# A nanobody against a DUF2007 domain-containing protein

## The target and its helical face

The target is a DUF2007 domain-containing protein from the Bacteroidota/Chlorobiota group, and the chain shown may be one domain of it.

Target sequence: MAKNNQPKTVLASRNTSIISVAESLLNDAGIIYQISKNGVTEIQVTGDENILNARKILIDLEELDFHDNR

The surface considered here is helical. One stretch runs from S17 to A29 and mixes small polar residues with I18, V21 and L25; another, from K56 to L64, sets I57, I59 and L61 beside the acidic D60. E49 and N53 lie near the second stretch. The binder is a nanobody, whose three variable loops are CDR1, CDR2 and CDR3. Both sequences are numbered straight along the chain.

Starting binder: QVQLVESGGGLVQAGGSLRLSCAASGFTSGIRLSGWYRQAPGKEREFVAAILWSSGSAYYADSVKGRFTISRDNAKNTVYLQMNSLKPEDTAVYYCAVLVIRLGSGVERYKYWGQGTQVTVSS

A model of the two together, with the target as the first chain:
């Protein structure tokens, strides 16, 4: 497989609290990430293993903020 | 075996204060995000506050910012929610929840809930 350094989105949210928690979790896990803002904040990760791990780490954030204010 | 026990709920007049505790036992190593949720009768459960165990960084729902403070005590393995300036709309069952993430050969995620403690704020 060719090496692909293209960042992939692992979480997108308009909720700044969710984004802040996600950043803290990825930092604790030692996963390097990038922020992209275009109407919504996207957390992006590079590398197949990092992407898989980041998605596993972050899936529970939806349960922490199931019913955020609109 | 992880267990979470909430305490500190009760009946309080509007404008008053309560301090909730969530004592944890049975945890091992891992990334720990501890938090509080609440559910009022006829409503869906909502996020209140969370704290990252490693750094002590705290996060709040907009409805409680400036009134509630989450904290932790490493020695007692306990998370606290200090609730000030309470309003009748804060009436709910409050649940302690903990997310544990372990990194090994893969990512393991575990989510634990307490049984809840009732908070009632009268006008």

No laboratory measurement supports the structures or the binding outcomes below; all of them are computed. The starting binder has no reliably predicted placement on the target. Each step edits the best design so far, called the parent.

## CDR2 and CDR3 over the helices

The first step combines W53R in CDR2 with L99Y and R102D in CDR3. With the parent's placement uncertain, no contact can be assigned to the old residues. Together the edits likely make the binder looser than the parent, which is kept. The variant has no dependable pose either, so the contacts cannot explain the drop.

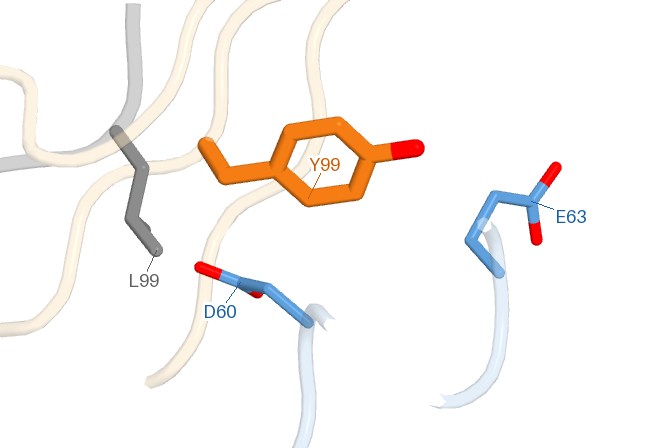
Close-up of L99Y, with the old side chain in gray, the new one in orange and target residues D60 and E63 in blue. Only one of the repeated predictions is pictured each time, with dashes for its possible hydrogen bonds; a bond that most other predictions lack is treated as absent in the text.

The next step makes two CDR2 edits, S57N and Y59I, again from a parent without assignable contacts. The pair is a large predicted gain for binding, and both edits are carried forward. A confident pose now appears: the binder's N57 hydrogen-bonds to S20 and S24, while I59 sits against S17, I18 and V21. A plausible reason is that a polar side chain meets the serines and a hydrophobic one meets I18 and V21, though the edits' shares cannot be separated.

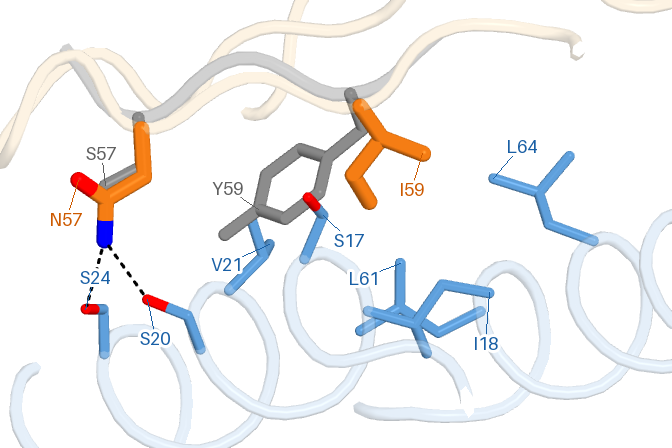
Close-up of S57N and Y59I near target residues S17, I18, S20, V21, S24, L61 and L64, with the old binder laid onto the new pose.

Two CDR3 edits follow, L99I and R109K. In the parent, L99 only grazes the target's D60, while R109 rests on K56 and I59 and forms a salt bridge with D60. The double variant, modelled in complex with the target, is seemingly no different as a binder, and the parent stays. I99 contacts D60 more fully, and K109 keeps the salt bridge while its side chain hydrogen-bonds to the backbone of K56. Retaining the positive charge opposite D60 probably helps to preserve binding.

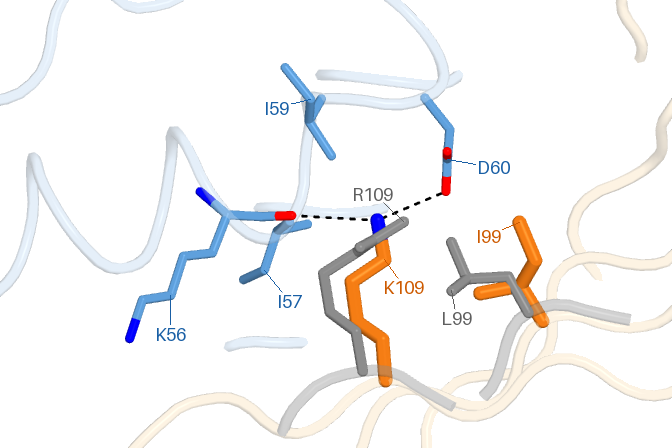
Close-up of L99I and R109K beside target residues K56, I57, I59 and D60.

## CDR1 and CDR2 around D28

The edit I31K changes a CDR1 residue that lies against the target's D28 and A29. Introduced into this binder, it is a predicted setback for binding, so I31 remains. K31 still contacts D28 but loses A29. Lysine's charge is likely a poorer match for nonpolar A29, and proximity to D28 does not seem to compensate.

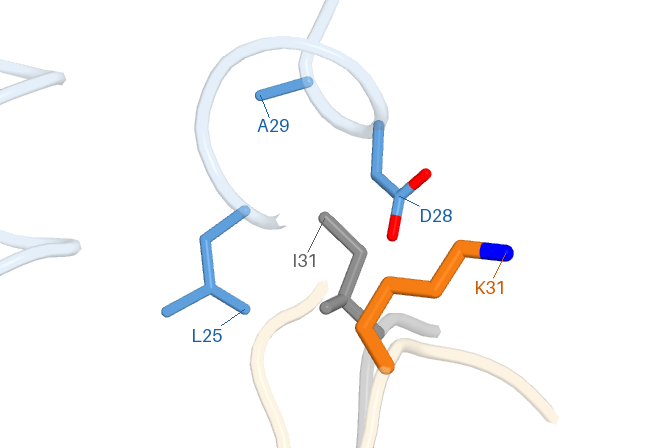
Close-up of I31K beside target residues L25, D28 and A29.

Three CDR2 edits come next: L52Y, S54N and I59F. The parent's L52 packs against S24 and L25, S54 hydrogen-bonds to D28, and I59 covers S17, I18 and V21. The combination likely makes a much looser binder than the parent, which is retained. No confident pose survives. Larger side chains at all three positions may fit this surface badly, but the step cannot say which edit matters most.

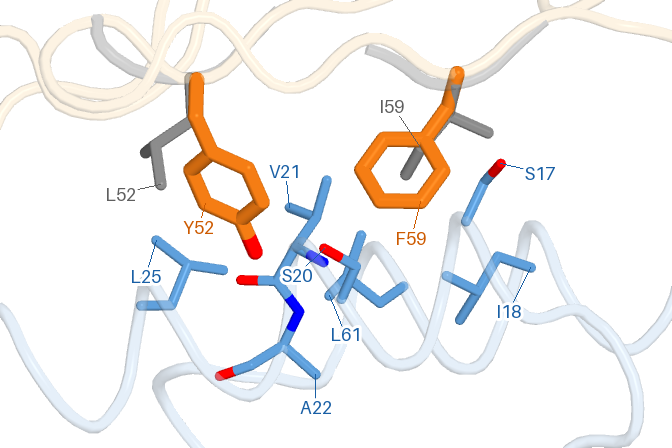
Close-up of L52Y and I59F near target residues S17, I18, S20, V21, A22, L25 and L61, with the variant laid onto the earlier design's pose.

Another step joins S54A and A58V in CDR2 to V107P in CDR3. Here S54 hydrogen-bonds to D28, A58 makes slight contact with S17 and V21, and V107 packs on N53, K56 and I57. The trio is a large predicted loss for binding, and none of it is kept. The pose changes: A54 and P107 have no steady contact, while V58 still only brushes S17 and V21. Alanine cannot replace serine's side-chain hydrogen bond, which may contribute, but the three effects remain tangled.

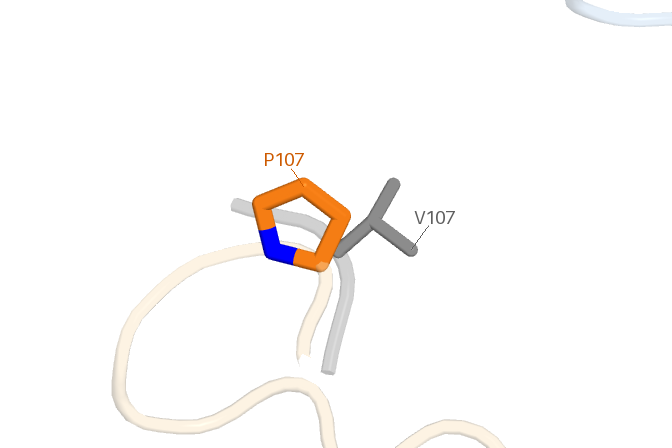
Close-up of V107P, with the old binder laid onto the new pose and no target residue close enough to be drawn.

## CDR2 at the S17, I18 and V21 patch

I59Y is now tried with two CDR3 edits, L99Y and K111R. I59 covers S17, I18 and V21; L99 grazes D60, and K111 forms a salt bridge with it. Modelled with the target, the triple variant is seemingly a far weaker binder, and the parent stands. Its pose is no longer confident. Tyrosine's bulk and polar hydroxyl may suit the patch less well than isoleucine, although the other edits could share the blame.

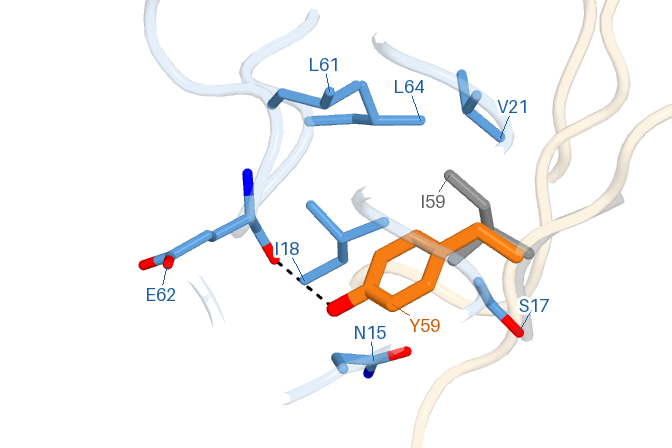
Close-up of I59Y near target residues N15, S17, I18, V21, L61, E62 and L64.

N57A tests the CDR2 asparagine that hydrogen-bonds to S20 and S24. Introduced alone, it is a neutral change for predicted binding, and the parent keeps N57. A57 lightly touches V21, the binder's L33 gains packing on V21, and V107 loses its contact with K56. The new hydrophobic contact may offset the lost hydrogen bonds.

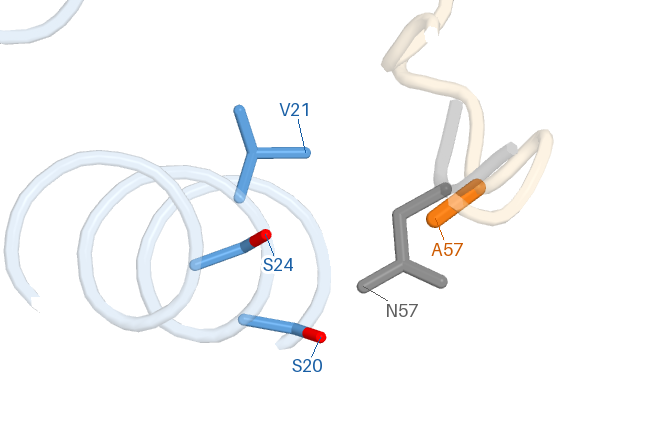
Close-up of N57A beside target residues S20, V21 and S24.

The following step pairs I59Q with R109F. The old residues are I59, on S17, I18 and V21, and R109, which packs on K56 and I59 of the target and pairs with D60. The two edits likely make the binder much looser than the parent, which is unchanged. No confident pose remains. Glutamine is more polar than isoleucine, and phenylalanine lacks the charge to pair with D60; either difference could contribute.

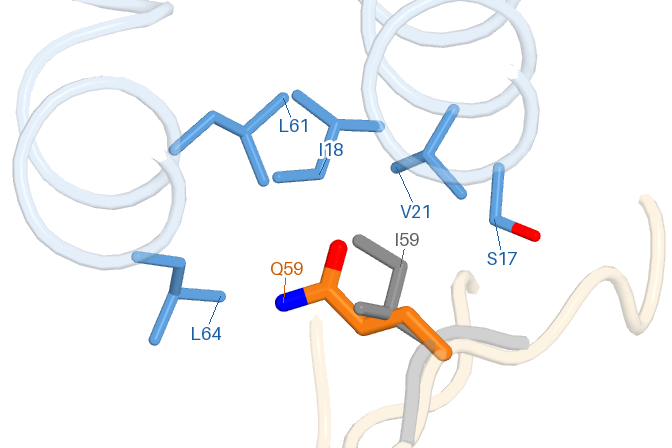
Close-up of I59Q near target residues S17, I18, V21, L61 and L64, with the variant laid onto the earlier design's pose.

## The loops from D60 back to S17

L99K places a charge at the CDR3 position that barely meets D60. By prediction, this single edit is a large loss for binding, and L99 stays. K99 forms a salt bridge with E63, and its side chain hydrogen-bonds to that residue's backbone, but the whole pose differs. The attraction between opposite charges probably does not repay what the changed placement costs.

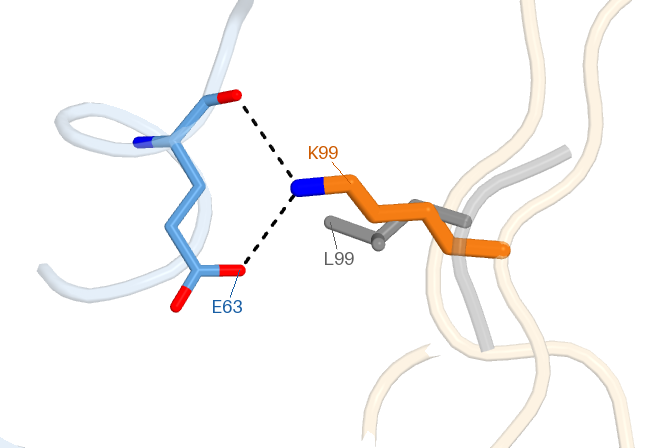
Close-up of L99K beside target residue E63, with the old binder laid onto the new pose.

A58T alters a CDR2 residue in slight contact with S17 and V21. The variant, modelled in complex with the target, is seemingly a stronger binder, and T58 joins the parent. Its listed contacts are the same slight ones, so they do not explain the gain.

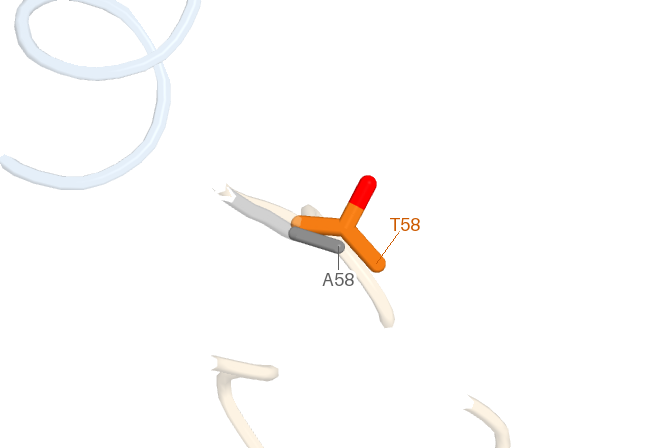
Close-up of A58T, with no target residue close enough to be drawn.

Three edits then arrive together: R32K and S34Y in CDR1, and L103V in CDR3. R32 and S34 have no steady target contact, whereas L103 packs on A29. Introduced into this binder, the set is a predicted improvement for binding, and all three edits are carried forward. K32 and Y34 still make no steady contact, and V103 still packs on A29. The contacts neither account for the gain nor show which edit supplies it.

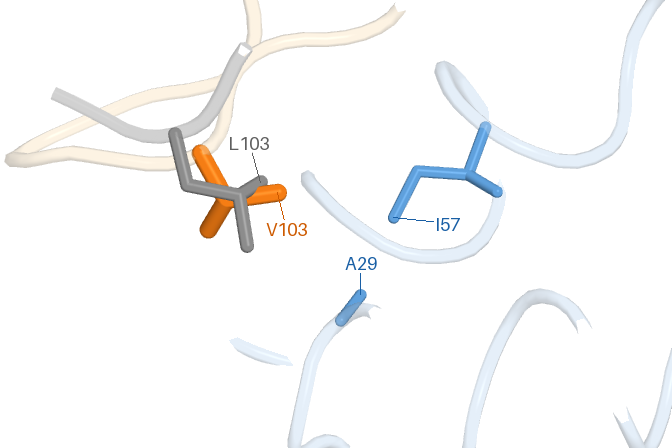
Close-up of L103V beside target residues A29 and I57.

CDR2 is edited again with N57A and I59Y. N57 hydrogen-bonds to S20 and S24, and I59 lies on S17, I18 and V21. The pair likely makes a much looser binder, so the parent holds. A57 packs on V21, while Y59 keeps S17 and I18 but exchanges V21 for L64. S55 gains a hydrogen bond to S24, and R109 loses its packing on K56. Since N57A alone is neutral in an earlier parent, tyrosine at 59 is the likelier burden, though the backgrounds differ.

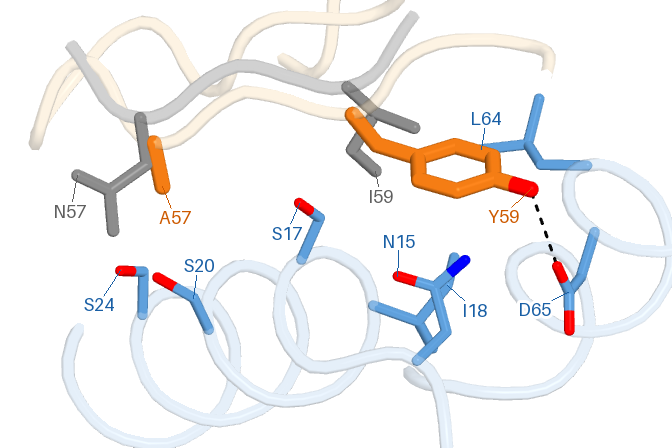
Close-up of N57A and I59Y near target residues N15, S17, I18, S20, S24, L64 and D65.

I59T isolates the position that packs on S17, I18 and V21. It is a predicted loss for binding, and I59 is retained. T59 keeps all three packing partners and adds a hydrogen bond to S17. Threonine is smaller and more polar than isoleucine, so weaker hydrophobic contact is a plausible cause.

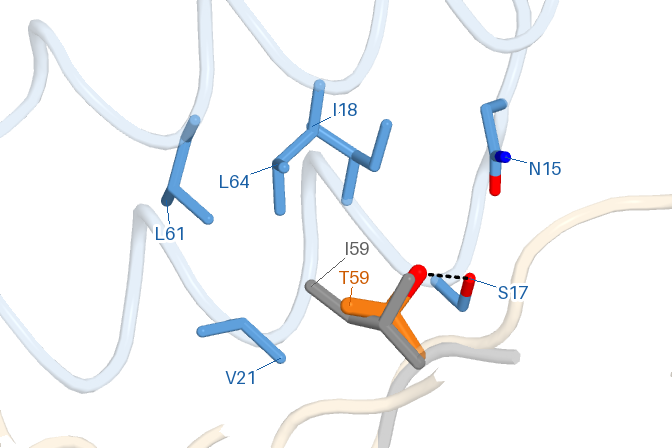
Close-up of I59T near target residues N15, S17, I18, V21, L61 and L64.

V100E changes a CDR3 residue with no steady target contact. Modelled with the target, the variant is seemingly no different as a binder, and V100 stays. E100 also lacks steady contact, which fits the neutral result.

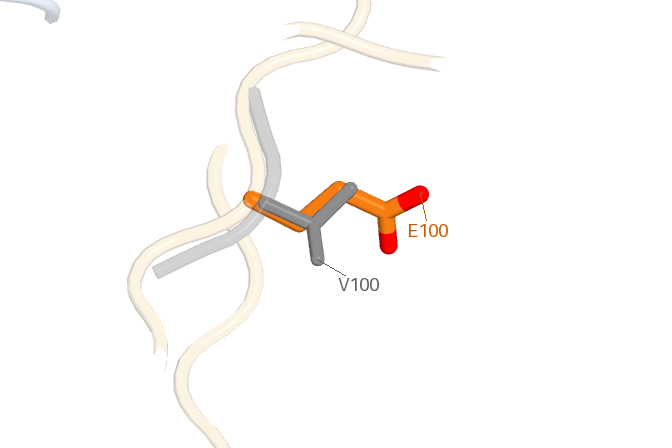
Close-up of V100E, with no target residue close enough to be drawn.

L33E in CDR1 is next combined with I59L in CDR2. L33 lightly touches V21 and L61, while I59 packs on S17, I18 and V21. Introduced together, they are a predicted setback for binding, and the parent remains. E33 brushes V21 and L25, and L59 trades V21 for L64. K32 gains a salt bridge with D28, but I31 loses D28 and A29, and L52 shifts from S24 to V21. A charged side chain near V21 and L25 may be unfavorable, but I59L could also contribute.

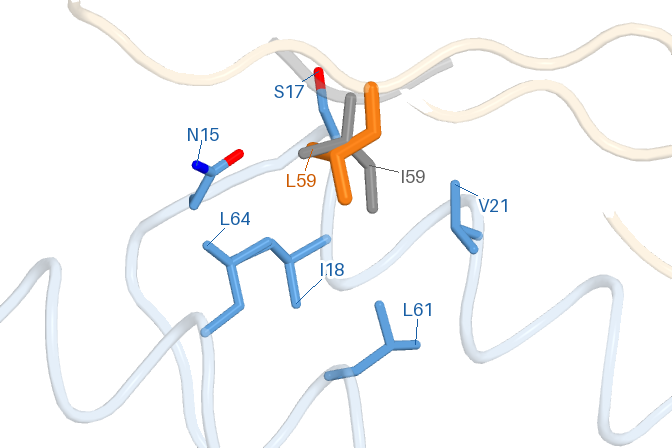
Close-up of I59L near target residues N15, S17, I18, V21, L61 and L64.

The paired edits N57P and T58A also fall in CDR2. N57 hydrogen-bonds to S20 and S24, and T58 slightly touches S17 and V21. The pair likely makes the binder looser than the parent, which again stays. P57 packs on V21 without those hydrogen bonds, and A58 keeps the same faint contacts. Reverting the favorable T58 may account for some of the loss, but proline's part is not isolated.

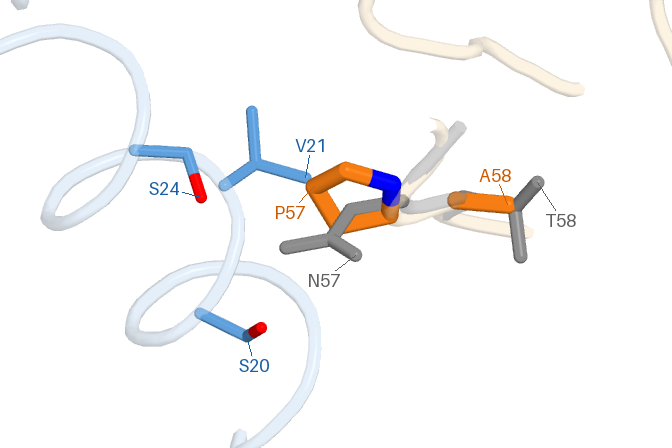
Close-up of N57P and T58A beside target residues S20, V21 and S24.

## What this helical face wants

The best design overall carries S57N, Y59I, A58T, R32K, S34Y and L103V, and is predicted to bind far better than the starting binder.

Final binder: QVQLVESGGGLVQAGGSLRLSCAASGFTSGIKLYGWYRQAPGKEREFVAAILWSSGNTIYADSVKGRFTISRDNAKNTVYLQMNSLKPEDTAVYYCAVLVIRVGSGVERYKYWGQGTQVTVSS

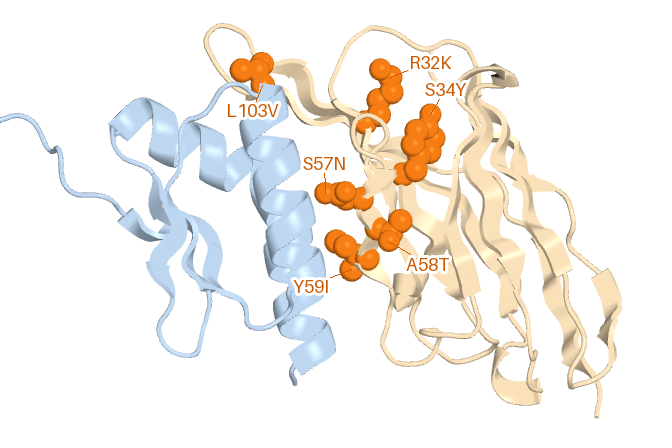
The whole final complex, with the target in pale blue, the binder in pale orange and the side chains that differ from the start as orange spheres.

The predictions most clearly favor isoleucine at 59, against S17, I18 and V21. Threonine alone weakens the design, and every combination replacing I59 with an aromatic, glutamine or leucine also does worse. At 58, threonine is favored over alanine, for reasons the contacts leave open. N57 offers hydrogen bonds to S20 and S24, yet alanine is tolerated there in one parent, so asparagine looks useful rather than essential.

Around D28 and A29, a hydrophobic residue at 31 is preferred to lysine, and V103 adds nonpolar contact with A29. L52 and S54 support this side by packing on S24 and L25 and hydrogen-bonding to D28, but neither is tested alone.

Near D60, a positive charge at 109 appears suitable: lysine is tolerated alongside L99I, while phenylalanine appears only in a losing pair. Position 99 favors an uncharged aliphatic side chain; lysine there goes with a different pose and much weaker predicted binding. V107 and I101 pack on I57, and the framework's F47 on L64, completing the nonpolar contacts. The main things to avoid are polar or bulky aromatic replacements at 59 and new charges at 31 or 99, even when they promise an extra polar contact.